Biochemist: The target is ribosomal RNA large subunit methyltransferase H from a Saprospiraceae bacterium: MAFALWAIGKQKFEYLDQGIEAFSQRIRHYYRFDYQVFQQIKYRSKNLPDQIKSDEWQVIESNLKPQDLLILLDERGKEFTSVGFAEWIEKSLSTHPGKRMVFVIGGAFGFAPEAYARADQRLSLSRMTYSHLLARLIFIEQLYRACTIIRGESYHNE

The starting design is a 63-residue minibinder: DNEIFKMSAEMILVHLEEIRETDSPEIIKVLKQEIRKTIDFYPEEASGEEGEEKVEFLKKLAQ

This is the structural model for those sequences.
């Protein structure tokens, strides 16, 4: 059983990536976990938001396998409590054994229509709007928390 | 918190550089929204008076 978190945008942040790596290592105690940032296309004066989103989707799509469960982080998606998210993950793992759950944070412009057409689920972190960079850290902490809840460990209660 | 402050400043500087690299008003608008979300997330009350000073620094940096 495996998880992935994929993001679009700038890479190699000094401080943001320290936090993300710490949680990545903790998640890997429980599950195989792949964290990747796909390099954003350079913003040029002639680029339109729809073209940027389409190009970003092509990168995501080229890395997906047909068997992957694709979950888009989208503010209009389903909201969960921490316990609800853990239960949903645990049910998904038991229902789809051997499949990879791929969570994707889009770039600053969001997702192309093709991404929504392919997605198996949409997930909202909260009603608050986060920058796409902050969403990386917020989500990975929530995923780790879900892992601890599934295992009955104490992190969530702290 | 100093870690959250450094992270916030780092993200703002990246977006300011992206803004300088484009003439597109539409792209600039979206990048400025990302900066605003970064500032709005900063936990001012968790840091007390130093948190207020750090929020003001981030706002000035974003100008």
């Amino acid at each position: 059983m495996a998880f992935a978190l994929w993001a679009i945008g700038k890479q190699k942040f000094e401080y943001l990536d320290q936090g993300i790596e710490a949680f990545s290592q903790r998640i890997r105690h429980y599950y195989r976990f792949d964290y990747q940032v796909f390099q954003q296309i350079k913003y040029r004066s002639k680029n339109l938001p729809d073209q940027i989103k389409s190009d970003e989707w092509q990168v995501i799509e080229s890395n997906l396998k047909p068997q992957d469960l694709l979950i888009l982080l989208d503010e209009r998606g389903k909201e969960f409590t921490s316990v609800g998210f853990a239960e949903w993950i645990e049910k998904s793992l038991s229902t789809h054994p051997g499949k990879r759950m791929v969570f994707v944070i889009g770039g600053a412009f969001g997702f192309a229509p093709e991404a929504y057409a392919r997605a198996d689920q949409r997930l909202s972190l909260s009603r608050m709007t986060y920058s796409h960079l902050l969403a990386r850290l917020i989500f990975i902490e929530q995923l780790y928390r879900a892992c601890t809840i599934i295992r009955g460990e104490s992190y969530h209660n702290e | 918190d100093n870690e959250i402050f450094k992270m916030s400043a780092e993200m703002i500087l990246v977006h300011l550089e992206e803004i300088r690299e484009t003439d597109s008003p539409e792209i600039i608008k979206v990048l400025k929204q990302e900066i605003r979300k970064t500032i709005d997330f900063y936990p001012e009350e968790a840091s007390g008076e130093e948190g207020e000073e750090k929020v003001e620094f981030l706002k000035k940096l974003a100008q």

Where does it sit?

Structural biologist: Its first two helices cover a site that includes target Phe13 to Leu16, the loop around Tyr43, Ala108 and Phe109, and Tyr130 to Leu137. All structures and binding effects here are computed and would take experiments to confirm.

Biochemist: Take the binder swaps Glu3Asp, Lys6Arg, Glu21Asp and Leu31Asp together. The glutamates graze target Gln18 and Tyr43, while Lys6 rests on target Tyr15 and Leu31 on target Tyr43.

Structural biologist: Predicted affinity falls sharply, and no reliable pose emerges. A charge replacing Leu31 against an aromatic ring may be costly, but any of the four could contribute.

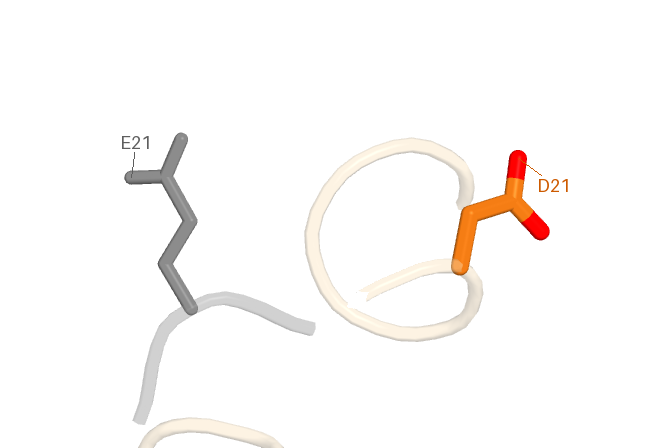
Glu21Asp on the earlier pose, with no target residue near enough to draw; close-ups show old side chains gray, new ones orange and target residues blue. In every panel, a dashed line is a polar contact in that particular model; only those that persist from model to model count as bonds in the text.

Biochemist: What about Glu3Phe alone, where helix 1 just brushes target Gln18?

Structural biologist: It is predicted to improve binding and becomes the current lead. Phe3 lies against target Tyr15 and Gln18, probably covering surface the glutamate left exposed.

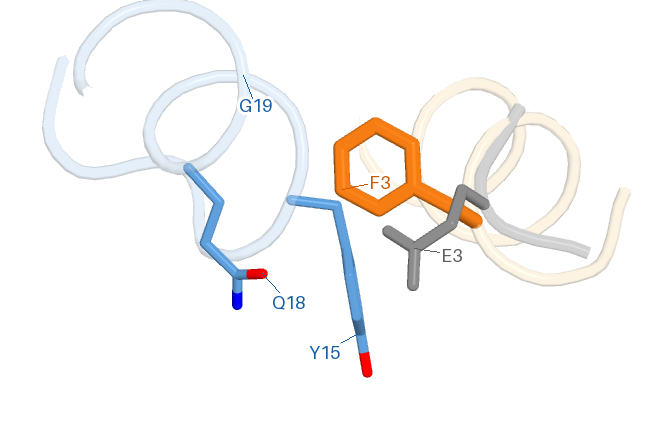
Glu3Phe with target Tyr15, Gln18 and Gly19.

Biochemist: Glu26, in helix 2, leans on target Pro49. What does Glu26Pro do?

Structural biologist: Predicted affinity hardly moves, so Glu26 stays. Proline reaches target Phe109, but contacts elsewhere with target Tyr43, Ile52 and Ala108 are lost, perhaps cancelling the gain.

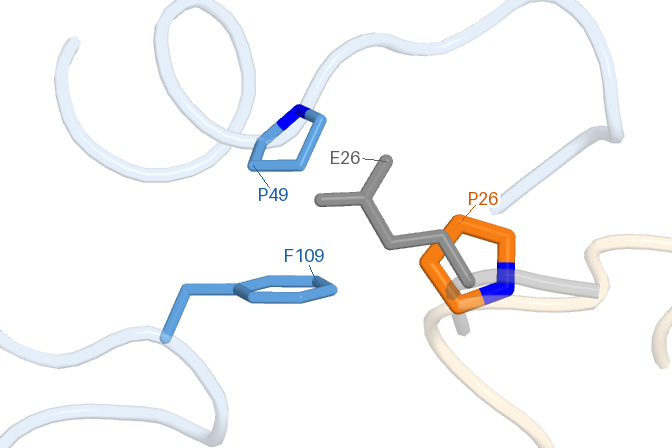
Glu26Pro with target Pro49 and Phe109.

Biochemist: And Ser24Asn, in the binder loop that skims target Ser45?

Structural biologist: It ranks level with the current lead and is set aside. Asn24 hydrogen-bonds to the backbone of target Ser45 and Asn47, but such bonds may only replace ones to water.

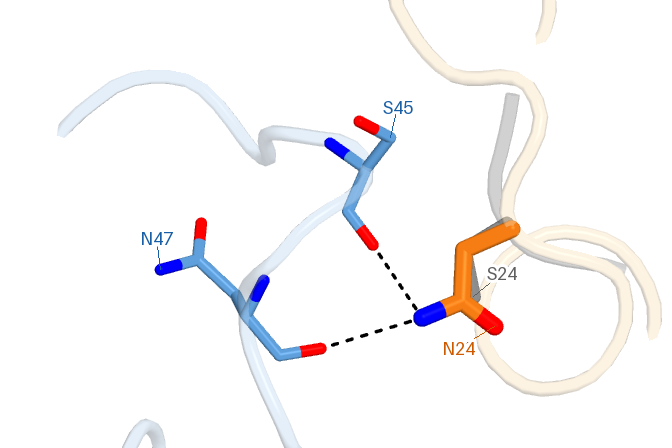
Ser24Asn with target Ser45 and Asn47.

Biochemist: Met11, in helix 1, touches target Leu133. How does Met11Leu fare?

Structural biologist: Predicted affinity rises, and this is now the current lead. Leu11 nestles among target Phe13, Leu16, Leu133 and Leu134, and binder Met7 also reaches Leu134. The branched side chain seems to fit this hydrophobic patch more snugly.

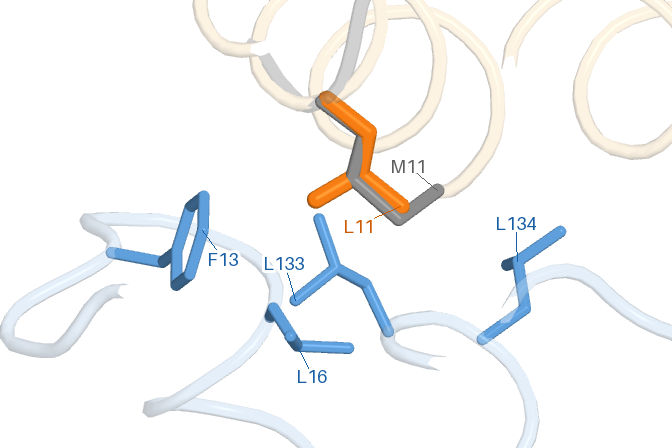
Met11Leu with target Phe13, Leu16, Leu133 and Leu134.

Biochemist: Now Lys6Asn, His15Tyr, Ser24Asn and Val30Thr. The old residues meet target Tyr15, Leu133, Ser45 (faintly) and the Ala108–Phe109 pair, respectively.

Structural biologist: The variant ranks higher, and all four carry forward. Binder Tyr15 spans target Ser131 to Leu133, hydrogen-bonding to His132 and the Leu133 backbone. Asn6 and Thr30 keep their predecessors' partners, Asn24 bonds to the target Asn47 backbone, and binder Thr38 to target Ser131. The tyrosine is a plausible contributor, though its effect isn't isolated.

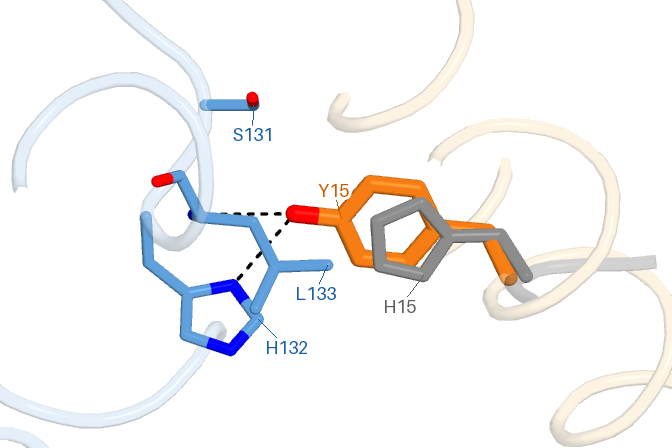
His15Tyr with target Ser131, His132 and Leu133.

Biochemist: Leu31 sits against target Tyr43. What happens with Leu31Met?

Structural biologist: That is predicted to impair binding. Met31 leaves Tyr43 and only grazes target Ala108, while binder Glu18 also loses its hold on Tyr43. Flexible methionine may support that ring less dependably.

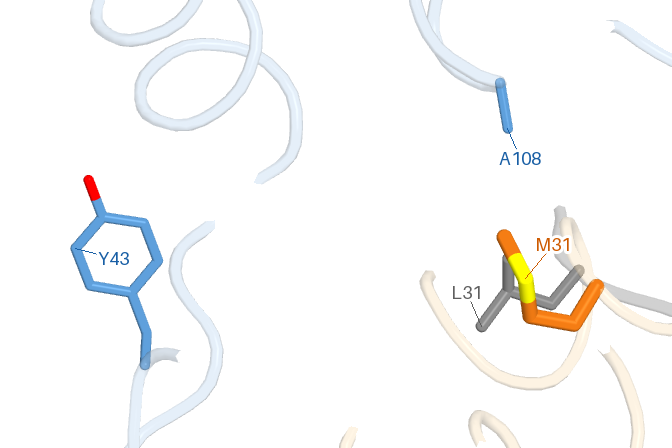
Leu31Met with target Tyr43 and Ala108.

Biochemist: Consider Gln33Asp, Glu34Gln, Thr38Val and Ala62Pro. Glu34 touches target Ala108 and Ser131 and hydrogen-bonds to His132, Thr38 bonds to target Ser131, and the others have no lasting contact.

Structural biologist: This ranks lower. Gln34 keeps the glutamate's contacts, while Val38 cannot make the hydroxyl's bond. Proline might also disturb helix 3, but the contacts single out no cause.

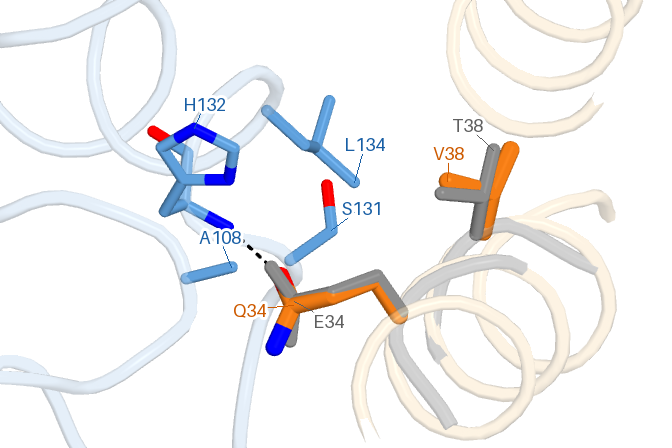
Glu34Gln and Thr38Val with target Ala108, Ser131, His132 and Leu134.

Biochemist: And Glu26Ser, Glu34Gln, Thr38Ile and Phe41Leu? The first three old residues meet target Pro49, His132 and Ser131, while Phe41 lies on target Tyr130, Leu134 and Ile138.

Structural biologist: Predicted affinity falls steeply, with no dependable pose. Leucine may underfill the ring's hydrophobic berth, though all four helix 2 swaps are suspects.

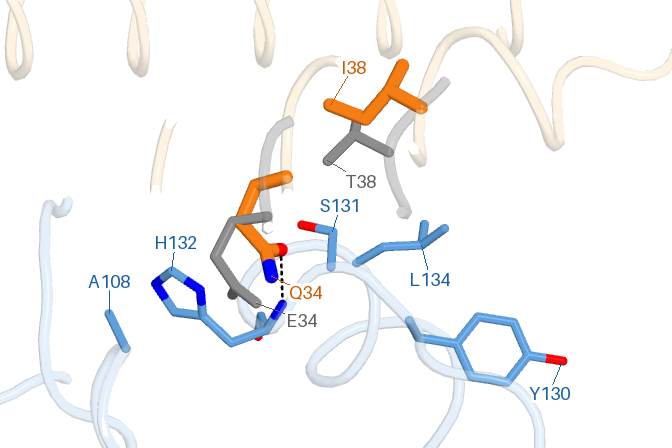
Glu34Gln and Thr38Ile with target Ala108, Tyr130, Ser131, His132 and Leu134.

Biochemist: Suppose we combine Phe3Leu, Glu18Arg, Asn24Thr and Phe41Gln. The rings cover target Tyr15 and Leu134, among others; Glu18 bonds to target Gln40, and Asn24 to the target Asn47 backbone.

Structural biologist: The variant ranks far lower and has no convincing placement. Losing both rings could strip hydrophobic cover, and Arg18 might repel nearby target Lys10.

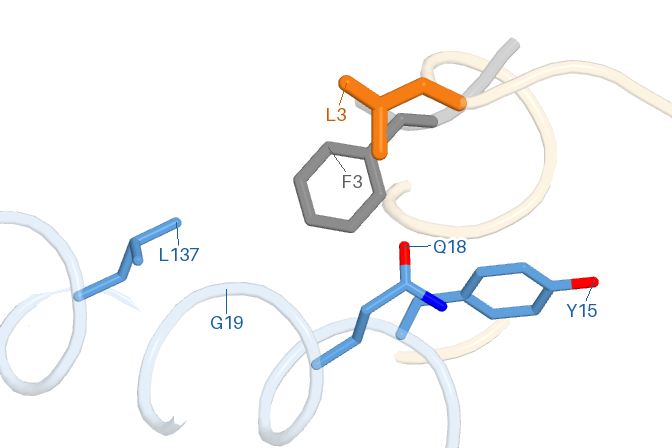
Phe3Leu on the earlier pose, with target Tyr15, Gln18, Gly19 and Leu137.

Biochemist: What of Tyr15Phe, Glu18Trp, Asp23Leu and Glu34Val? Binder Tyr15 and Glu34 bond to target His132, Glu18 to target Gln40, and Asp23 skims target Ser45.

Structural biologist: They are predicted to impair binding severely, leaving the pose uncertain. Several polar groups that made hydrogen bonds vanish at once, which may explain it.

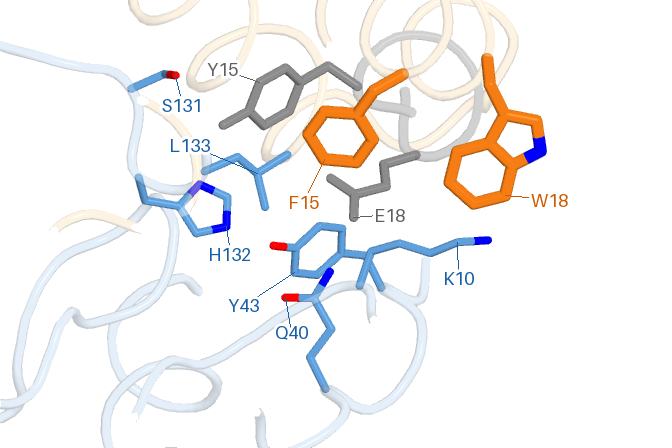
Tyr15Phe and Glu18Trp on the earlier pose, with target Lys10, Gln40, Tyr43 and Ser131 to Leu133.

Biochemist: Asn6 rests against target Tyr15. How about Asn6Gly?

Structural biologist: Predicted affinity falls a long way. Gly6 scarcely reaches that ring, and binder Phe3 loses target Gln18. Glycine probably both removes packing and loosens helix 1.

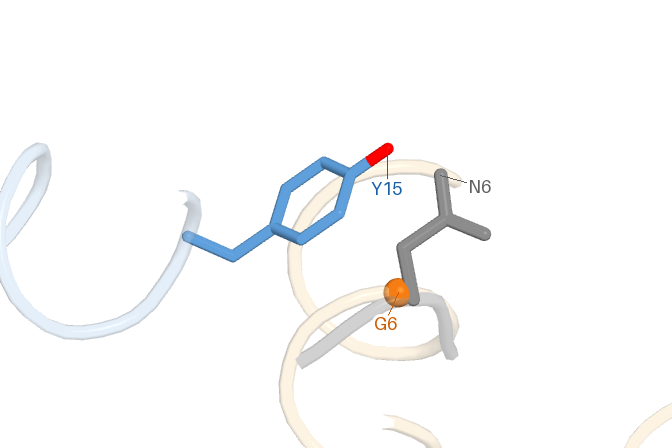
Asn6Gly with target Tyr15.

Biochemist: Then Glu10Asn, Asp23Ala, Asn24Thr and Glu34Lys. Glu10 hydrogen-bonds to the backbone of target Glu14, Tyr15 and Leu16. The others meet target Ser45, Asn47 and His132.

Structural biologist: This ranks much lower, without a trustworthy pose. A carboxylate suits exposed backbone NH groups, so shorter, neutral Asn10 may be a poor substitute. Reversing the charge at 34 could also matter.

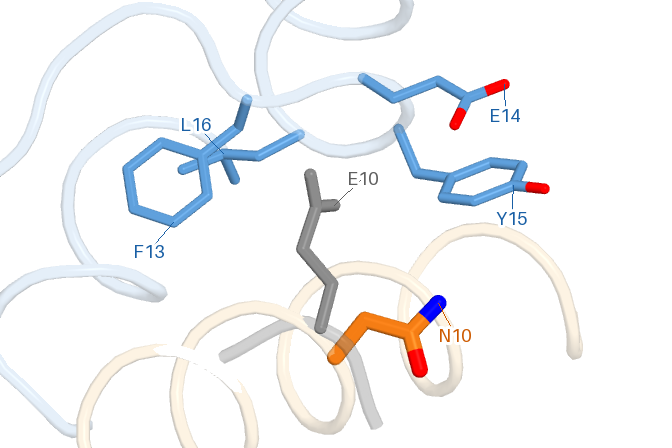
Glu10Asn on the earlier pose, with target Phe13 to Leu16.

Biochemist: And Glu10Ile, Leu11Lys, Thr30Ser and Glu34Arg? These positions hold the same target backbone, the Phe13 patch, Ala108–Phe109 and His132.

Structural biologist: The set is predicted to impair binding heavily, and no clear pose forms. Both glutamates go and a charge enters the hydrophobic patch, any of which might be responsible.

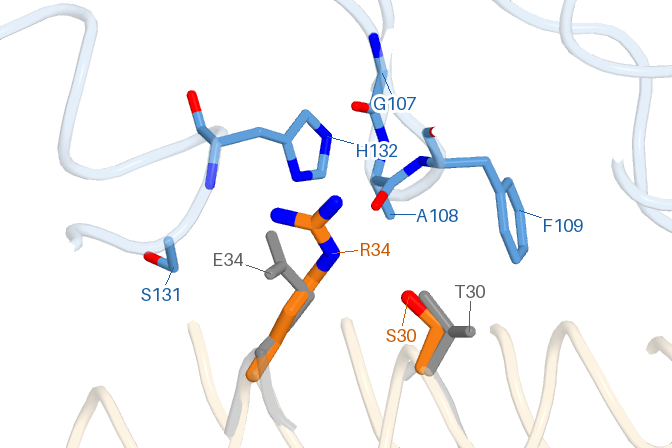
Glu34Arg and Thr30Ser on the earlier pose, with target Gly107 to Phe109, Ser131 and His132.

Biochemist: Take Phe3Tyr, Leu11Phe, Tyr15Thr and Glu26Asp, whose old residues touch target Tyr15, the Phe13 patch, Ser131 to Leu133, and Pro49.

Structural biologist: It ranks far lower. Tyr3 gains backbone bonds to target Tyr15 and Gly19, and Asp26 keeps Pro49. However, Thr15 loses steady contact, and Phe11 retains only Leu133 from the patch while reaching target Ser131. Those losses likely outweigh the gains.

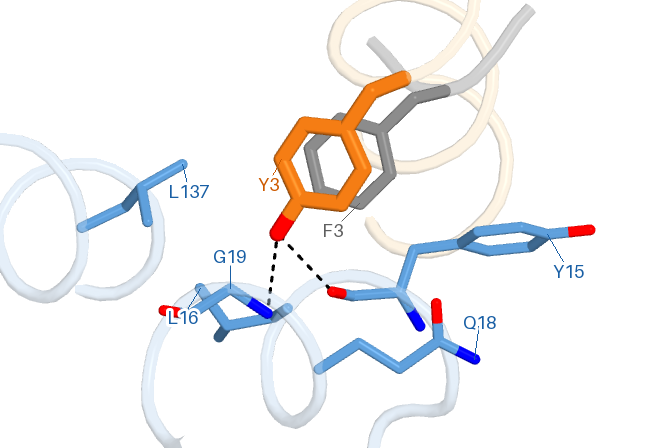
Phe3Tyr with target Tyr15, Leu16, Gln18, Gly19 and Leu137.

Biochemist: What does Leu11Phe do by itself, where leucine meets target Phe13, Leu16, Leu133 and Leu134?

Structural biologist: Predicted affinity falls markedly, although Phe11 keeps those partners. Binder Phe3, Met7 and Glu10 each lose a contact, suggesting that the bulkier ring nudges helix 1 out of place.

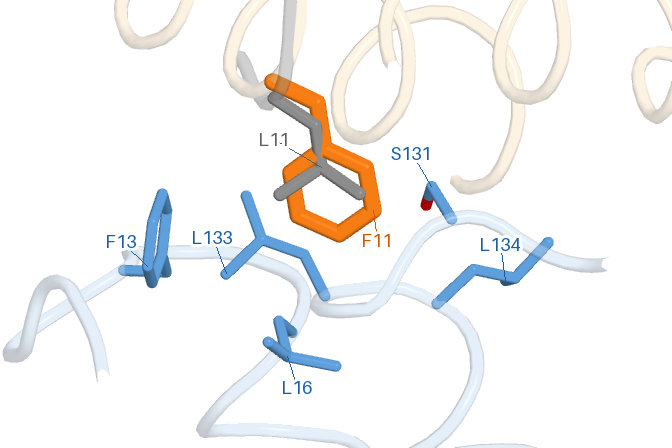
Leu11Phe with target Phe13, Leu16, Ser131, Leu133 and Leu134.

Biochemist: How about Asn2Ser, Val14Ala, Leu31Met and Glu34Gln? Asn2 has no steady partner, Val14 touches target Lys10 and Phe13, Leu31 target Tyr43, and Glu34 target His132.

Structural biologist: Predicted affinity is about unchanged, so the current lead stands. Ala14 keeps Phe13, Met31 holds Tyr43 this time, and Gln34 retains the His132 backbone bond but loses the side-chain one. A new salt bridge from binder Glu17 to target Lys10 may offset the losses.

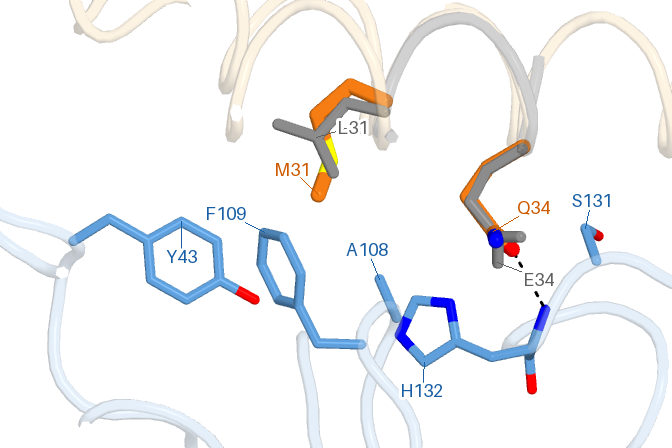
Glu34Gln and Leu31Met with target Tyr43, Ala108, Phe109, Ser131 and His132.

Biochemist: And Val14Ala, Glu18Asp, Thr38Val and Gly51Arg? Val14 touches target Lys10 and Phe13, Glu18 target Gln40 and Tyr43, Thr38 target Ser131, and Gly51 nothing steadily.

Structural biologist: This is predicted to improve binding, and all four are kept. Asp18 retains its partners and joins binder Glu17 in salt bridges to target Lys10, perhaps given room by Ala14. Val38 loses its bond to Ser131, but binder Tyr15 gains one. Arg51 stays off the interface and might steady helix 3. No single swap can take the credit.

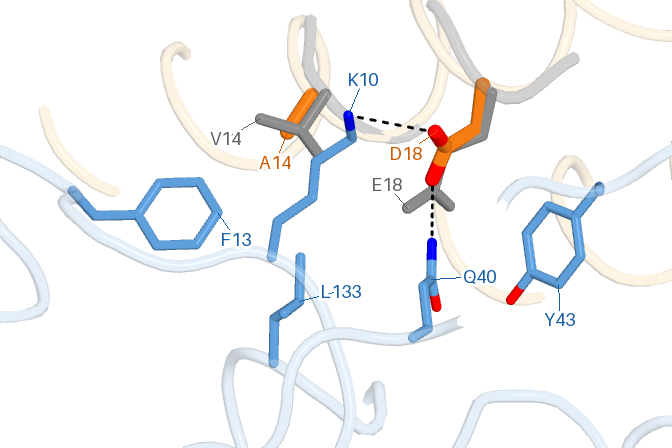
Val14Ala and Glu18Asp with target Lys10, Phe13, Gln40, Tyr43 and Leu133.

Biochemist: Which design comes out best overall?

Structural biologist: That one, which ranks far higher than the start and has a confidently predicted interface: DNFIFNMSAELILAYLEDIRETDNPEIIKTLKQEIRKVIDFYPEEASGEEREEKVEFLKKLAQ

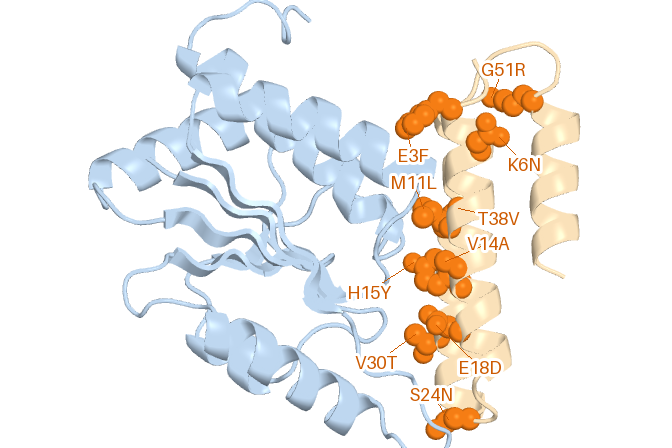
The final complex, with the target pale blue, the binder pale orange and side chains differing from the start as orange spheres.

Biochemist: So what does this target want from a binder?

Structural biologist: The predictions favor hydrophobic packing edged with hydrogen bonds. Single swaps support phenylalanine at binder position 3 and a side chain at 6, both against target Tyr15, leucine at 11 in the Phe13 patch, and leucine at 31 against target Tyr43.

Contacts and grouped swaps suggest, less firmly, keeping Glu10 on the target backbone, Tyr15 and Glu34 at target His132, and acids at 17 and 18 beside target Lys10, with little Ala14 nearby. Binder Met7, Ile27 and Phe41 supply further hydrophobic cover.

The predictions argue against glycine at 6 and phenylalanine at 11, and more tentatively against charges at 11 or 31, basic residues at 34, and shrinking the rings at 15 or 41. Extra hydrogen bonds from the binder's loop bring no clear predicted gain on their own.